Mutational analysis of a minibinder against an Azospirillum DUF1937 family protein

The binder covers a surface near the C-terminus of its target, a DUF1937 family protein from Azospirillum. This surface runs from the end of a helix through a short strand into a series of loops and small helices, and it mixes charged and nonpolar side chains.

Target sequence: MSFWYLATPYSLYAGGIDAAFRAACEQAAILLRSGIAVLSPIAHSHPISIHGGIDPLSHAIWLKADAPFMAAANGLIVCKLPGWTESYGVAEEIKAFEAMGKRVHYMQPGVVPAALLPDPEVLTATTCPLEMLG

Starting binder sequence: SIEELKKEFYKLLAEVENPRLKRLLKRLRNRIKSEGDKAKKMKILKQFYRWFDQVANQYTKNDRKFAYKALLVLEEEIVMQ

Here is the predicted structure of the unmutated complex.
Amino acid sequence: MSFWYLATPYSLYAGGIDAAFRAACEQAAILLRSGIAVLSPIAHSHPISIHGGIDPLSHAIWLKADAPFMAAANGLIVCKLPGWTESYGVAEEIKAFEAMGKRVHYMQPGVVPAALLPDPEVLTATTCPLEMLG
Amino acid sequence: SIEELKKEFYKLLAEVENPRLKRLLKRLRNRIKSEGDKAKKMKILKQFYRWFDQVANQYTKNDRKFAYKALLVLEEEIVMQ
């Protein structure tokens, strides 16, 4: 069982954290409709913080809450929404996945990269198909 | 540009320490370049991802990091064509 962790900007997003939440949901939906299992931490944490009374910008609370999900994810998808290069959260997620040696992949908003699309003709192999015996 | 992507690929490849992984990544790039069809280039890349994702934990975290970065460059090179 596998899923991707979706990184999008939040605290500094133009239009505020509600706009960041909506953008995260929209990008997650695009991936889900394409057959890519994804978890958006913002789609999870934003409504909990708003309706549960937790500071949505508390790094300590949300870093600890997100850690099990990041550990379970196969890799990270970074959506290049405006402000993504200046986002503390996105930078920390990239660092964490690289430190775990997990795949980090990038997407333009609204565009699922062809490399991420499921392909039933692509087979899993224990031996690299490009290795020459010798 | 494609020339800039080629330079970046070999820069990242130089950071990979495992000699077999270096050779496989270089061979992957050559196989993709020899394929004329963009969709088939992408399939070759996906096949490598599926294999490498299965075996990645057998490589150091350094080598995984730079291998995945090199694969991103190959993807961008395909898209540019």

All structures and outcomes are computed rather than measured, with effects on binding judged from predicted complexes.

The binder has 81 residues, and every residue named here with a higher number belongs to the target. At the start, binder helix 2 lies against the target around L130 and E131, helix 3 reaches from R103 to L130, and helix 4 mainly covers E98 to Y106. Each round mutates the baseline, meaning the best design so far, and mutations carry forward only when they improve on it.

1. L24Y+Y49Q+E75T greatly reduces predicted binding. In the baseline, binder L24 rests against target C128 and E131, Y49 lies against R103 and H105, and E75 hydrogen-bonds to H105 and touches A115. The variant cannot be placed reliably on the target, and this round alone does not separate the three mutations.

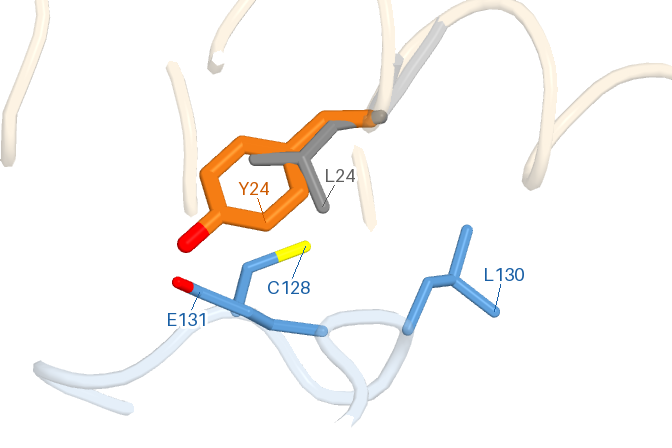
L24Y overlaid on the earlier pose near target C128, L130 and E131, with the old side chain in gray, the new one in orange and target residues in blue. Dashes in these pictures mark polar contacts in a single prediction; some don't hold up in repeat predictions, and the text doesn't count them.

2. With D53Y+Q54S+L72T, the modelled interface deteriorates sharply. Binder D53 originally forms a salt bridge with target R103, while Q54 touches T124 and L72 sits against strand residues H105 and Y106. No dependable binding mode remains. Losing the negative charge or shrinking the nonpolar contact with the strand could each contribute.

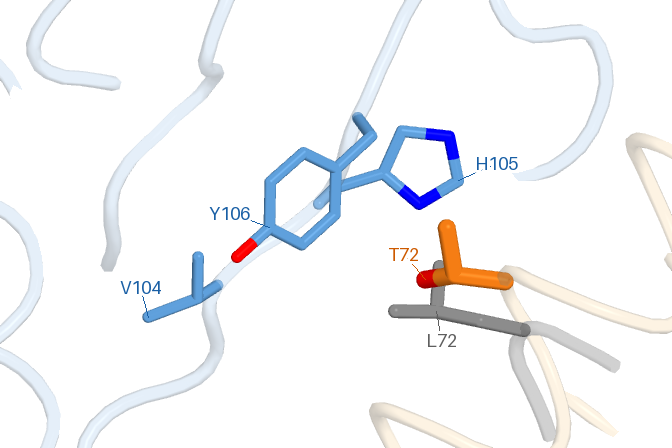
L72T beside target V104, H105 and Y106.

3. Y68E strongly reduces predicted binding. Y68, on binder helix 4, lies against target K102 and R103, and with glutamate there the binder's placement becomes uncertain. An acid might seem suited to two basic neighbors, but their long side chains also offer a packing surface, which the ring probably exploits.

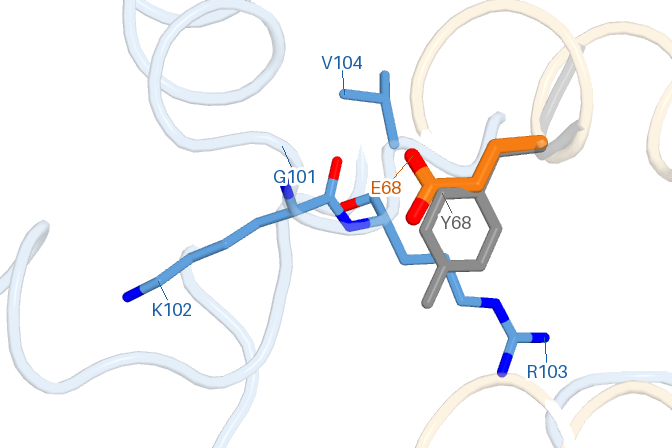
Y68E superimposed on the earlier pose, with target G101, K102, R103 and V104.

4. L24Y alone leaves predicted binding essentially unchanged. The tyrosine keeps the leucine's contacts with target C128 and E131 and adds a hydrogen bond to E131, without evident benefit, so the baseline retains L24. This tolerance suggests that the loss in round 1 stems from Y49Q, E75T or both.

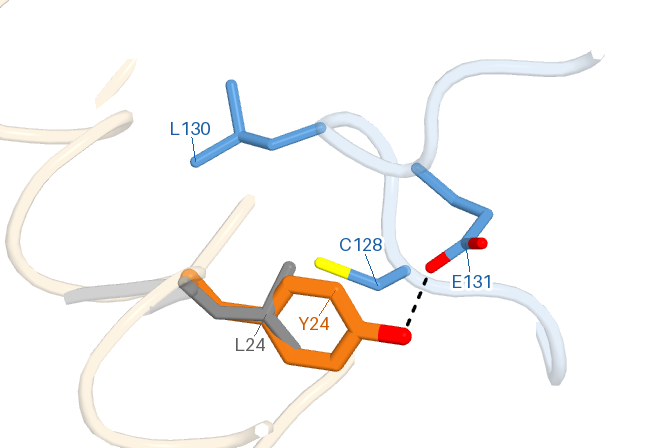
L24Y next to target C128, L130 and E131.

5. Y68L makes the modelled interface deteriorate severely. Leucine is nonpolar, yet no well-defined complex emerges when it replaces the ring against target K102 and R103. Together with round 3, this suggests that the site needs the reach, flat face or hydroxyl of tyrosine, and that hydrophobicity alone is insufficient.

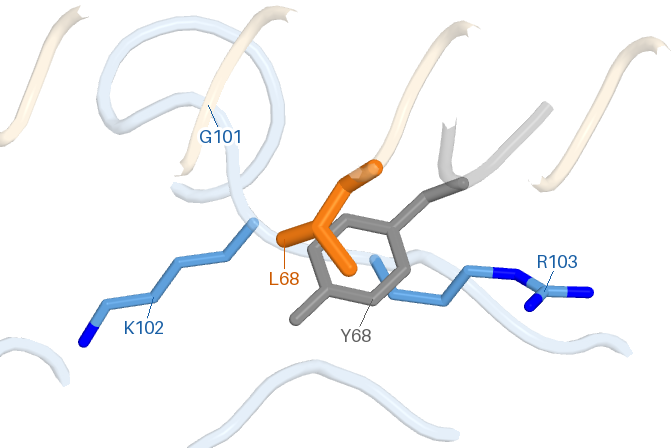
Y68L with target G101, K102 and R103.

6. For R20H+K43N, predicted binding is greatly reduced. The baseline pairs binder R20 with target E131 and binder K43 with target E121 in salt bridges. Both replacements are shorter and largely uncharged, which may explain why the variant finds no reliable position along this acidic stretch.

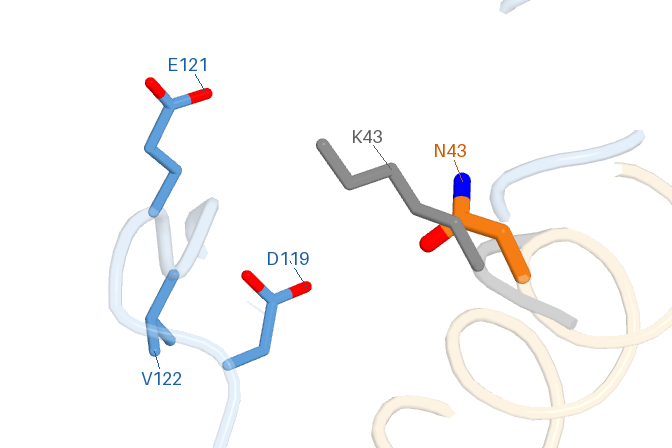
K43N near target D119, E121 and V122.

7. L24V+K43A reduces predicted binding. V24 still touches target C128 but exchanges E131 for L130, and A43 gives up the salt bridge to E121 without a steady replacement. Elsewhere, binder F48 loses contact with C128, as does E75 with A115. The missing charge pair is a plausible cause, although the valine may share responsibility.

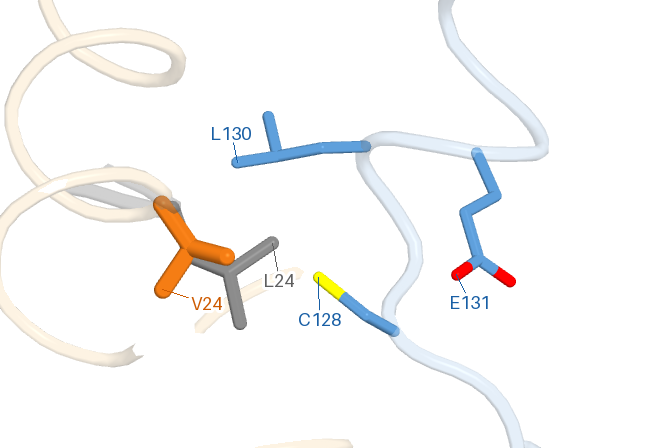
L24V beside target C128, L130 and E131.

8. Under K43A+Y49D+E75A, the modelled interface deteriorates greatly. The mutations remove the side chains that pair with target E121, lie across R103 and H105, and hydrogen-bond to H105. The resulting complex is too uncertain to show whether D49 could pair with R103, or which loss matters most.

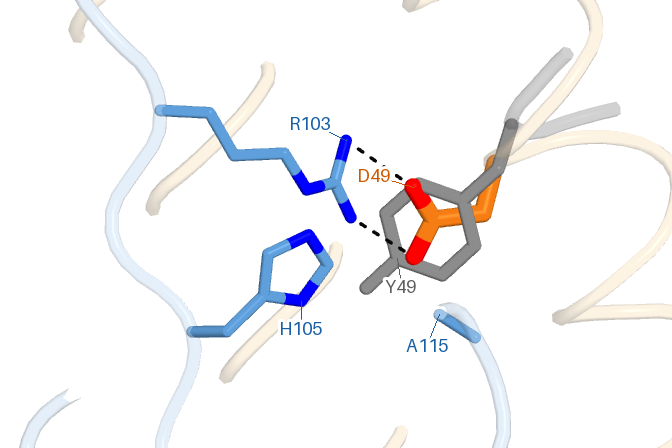
Y49D with target R103, H105 and A115.

9. R20W sharply reduces predicted binding. The arginine on binder helix 2 forms a salt bridge with target E131, which a bulky, neutral indole cannot reproduce, and the variant has no convincing placement. The charge pair therefore appears important, and its loss could also account for round 6.

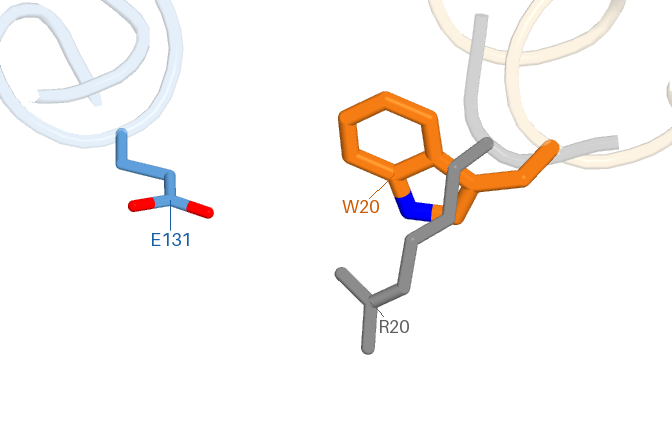
R20W and target E131.

10. After F48L+Y49L, predicted binding is much reduced. These neighboring rings on binder helix 3 serve different patches, with F48 against target C128 and L130 and Y49 against R103 and H105. The smaller leucines may fill these spaces poorly, but no trustworthy complex is available to distinguish their effects.

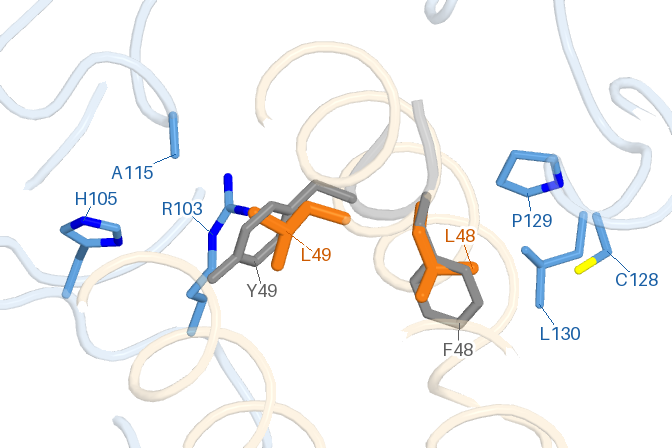
F48L+Y49L among target R103, H105, A115, C128, P129 and L130.

11. With K43R+K69R, the modelled interface improves. The salt bridge from binder position 43 moves from target E121 to D119, while R69 preserves the lysine's bridge to E98. Arginine keeps the positive charge and offers longer reach and a broader hydrogen-bonding group, which may suit either site. Both mutations enter the baseline.

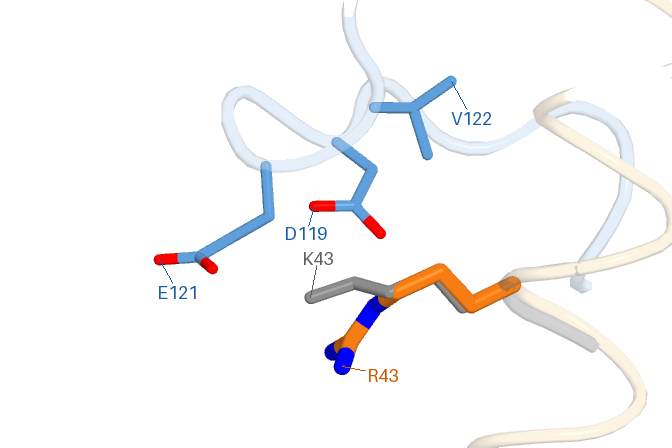
K43R near target D119, E121 and V122.

12. Y49F+E75I greatly reduces predicted binding. Phenylalanine retains the ring that meets target R103 and H105 but lacks the hydroxyl, and isoleucine removes a hydrogen-bonding side chain near H105 and A115. The binder no longer settles into a clear orientation, suggesting that at least one of these polar groups matters.

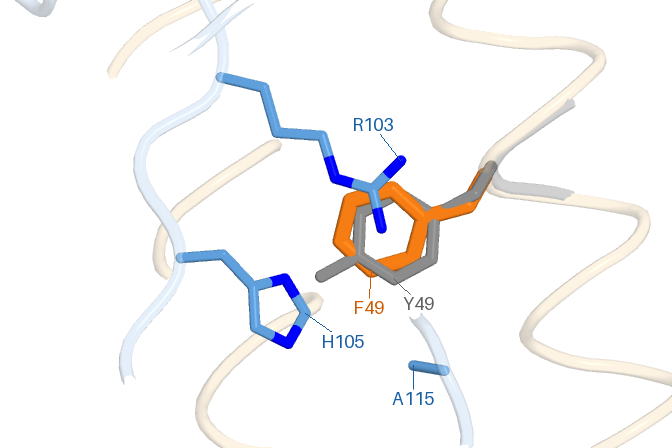
Y49F overlaid on the earlier pose, with target R103, H105 and A115.

13. R69E causes the modelled interface to deteriorate severely. Binder R69 forms a salt bridge with target E98, and the mutation leaves no credible docking arrangement. Replacing an attraction with repulsion between two acids is the likely reason, since both lysine and arginine support the bridge.

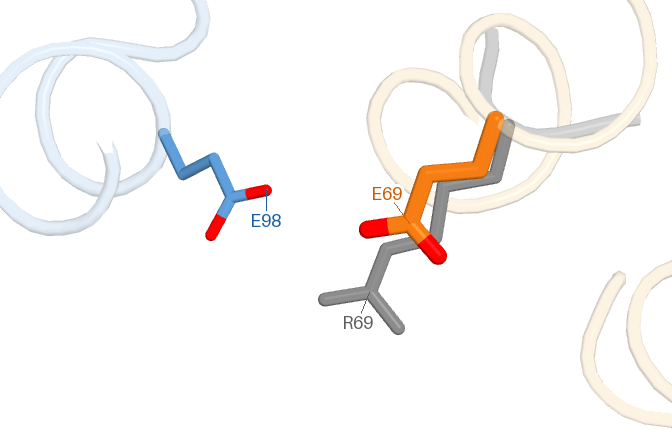
R69E and target E98.

14. Q47K+N57D+E76Q improves predicted binding. K47 touches target V122 as the glutamine does, and positions 57 and 76 make no persistent target contact before or after. Elsewhere, binder R43 gains a salt bridge to E121 and F48 loses contact with C128. Extra positive charge near the acidic stretch may help, but no single mutation can be credited. All three carry forward.

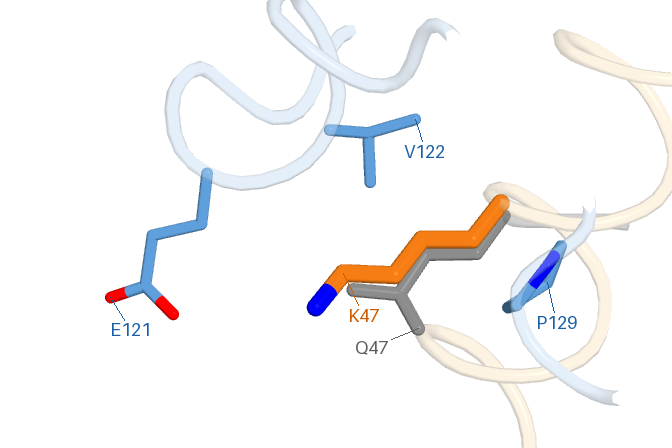
Q47K beside target E121, V122 and P129.

15. With Y49F+R50K+K65E, predicted binding is strongly reduced. In the baseline, binder R50 hydrogen-bonds to the backbone of target V122, L123 and A125, K65 lies against E98, and Y49 meets R103 and H105. The variant's position is unresolved. Lysine probably cannot sustain the arginine's network, E65 may repel E98, and Y49F is again confounded with other changes.

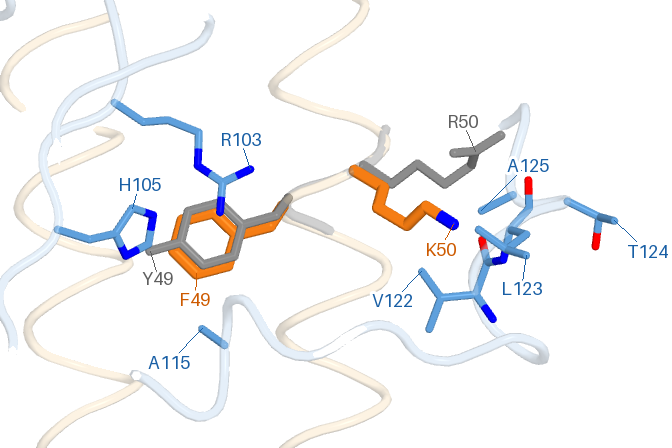
Y49F+R50K superimposed on the earlier pose, with target R103, H105, A115 and V122 to A125.

16. R27M+L72S makes the modelled interface deteriorate sharply. Binder R27 only grazes target L130 and G134 in this baseline, whereas L72 rests against H105 and Y106. The variant yields no reliable complex. A small, polar serine at the strand is the likelier culprit, consistent with round 2, although neither round isolates position 72.

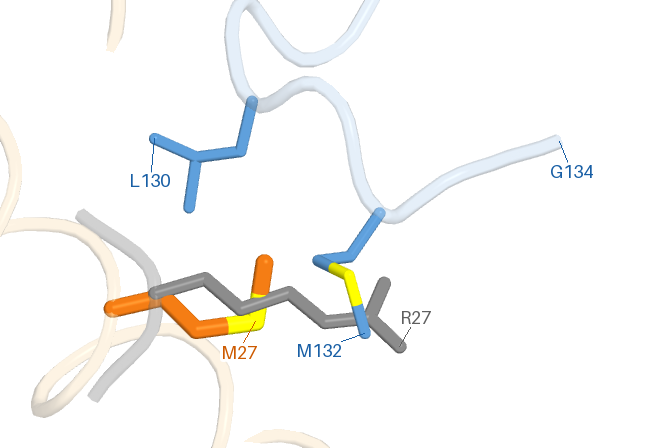
R27M near target L130, M132 and G134.

17. For K46R+R69S, predicted binding is greatly reduced. Binder K46 hydrogen-bonds to the backbone of target A114 and L117 while touching A115 and V122, and R69 pairs with E98. The variant cannot be positioned with confidence. Arginine may fit the backbone site poorly, but losing the E98 bridge could be enough by itself.

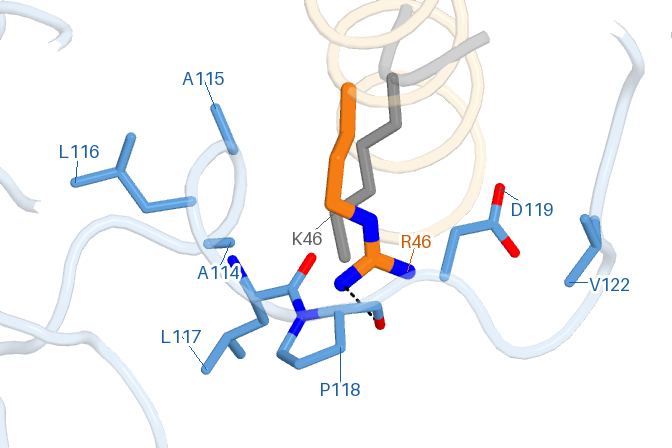
K46R with target A114 to D119 and V122.

18. With N62E, the modelled interface improves. Neither residue at this position on binder helix 4 contacts the target steadily, although neighboring K61 gains a contact with target G101. Direct contacts do not explain the result, and an indirect effect, such as glutamate's greater tendency to form helices, is possible. The mutation is kept.

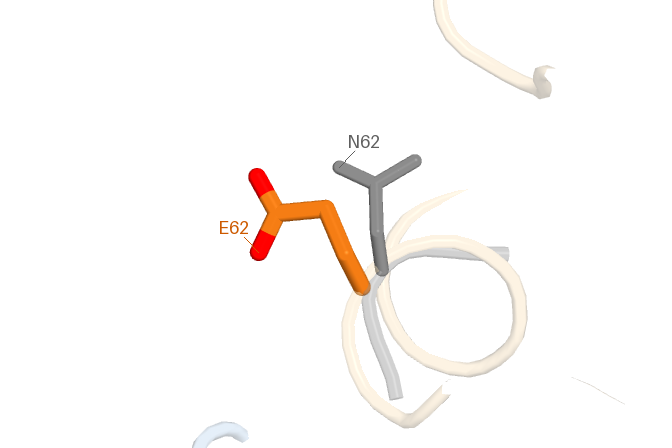
N62E, with no target residue close enough to be drawn.

The best design overall is the product of round 18 and carries K43R+Q47K+N57D+N62E+K69R+E76Q. Its predicted binding is greatly improved over the start, and its interface is modelled with confidence.

Final binder sequence: SIEELKKEFYKLLAEVENPRLKRLLKRLRNRIKSEGDKAKKMRILKKFYRWFDQVADQYTKEDRKFAYRALLVLEQEIVMQ

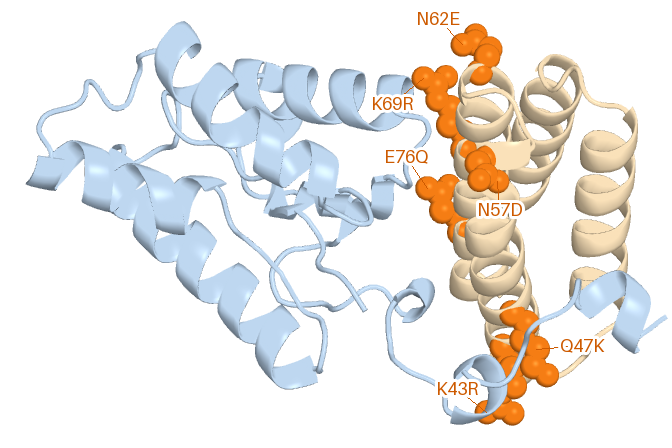
The whole final complex, with the target in pale blue, the binder in pale orange and side chains that differ from the start as orange spheres.

The predictions favor a binder that matches the target's charges: basic side chains at binder positions 20, 43 and 69 facing target E131, D119 or E121, and E98 respectively, and an acid at 53 facing R103. They also favor tyrosine at 68 against target K102 and R103. Single mutations support the preferences at 20, 68 and 69, while those at 43 and 53 rest on combined changes.

Combined changes likewise argue for keeping binder Y49 and L72 around target H105, F48 against L130, and K46, R50 and E75 as hydrogen-bond partners for the target backbone. Binder W51 covers target T127 to P129 but is untested, and position 24 accepts leucine or tyrosine. The changes to avoid are removing or reversing paired charges, replacing interface rings with smaller side chains, and stripping polar groups near target H105. The predicted gains come from designs that preserve these anchors while exchanging lysine for arginine at salt bridges or altering polar residues at and beyond the edge of the interface.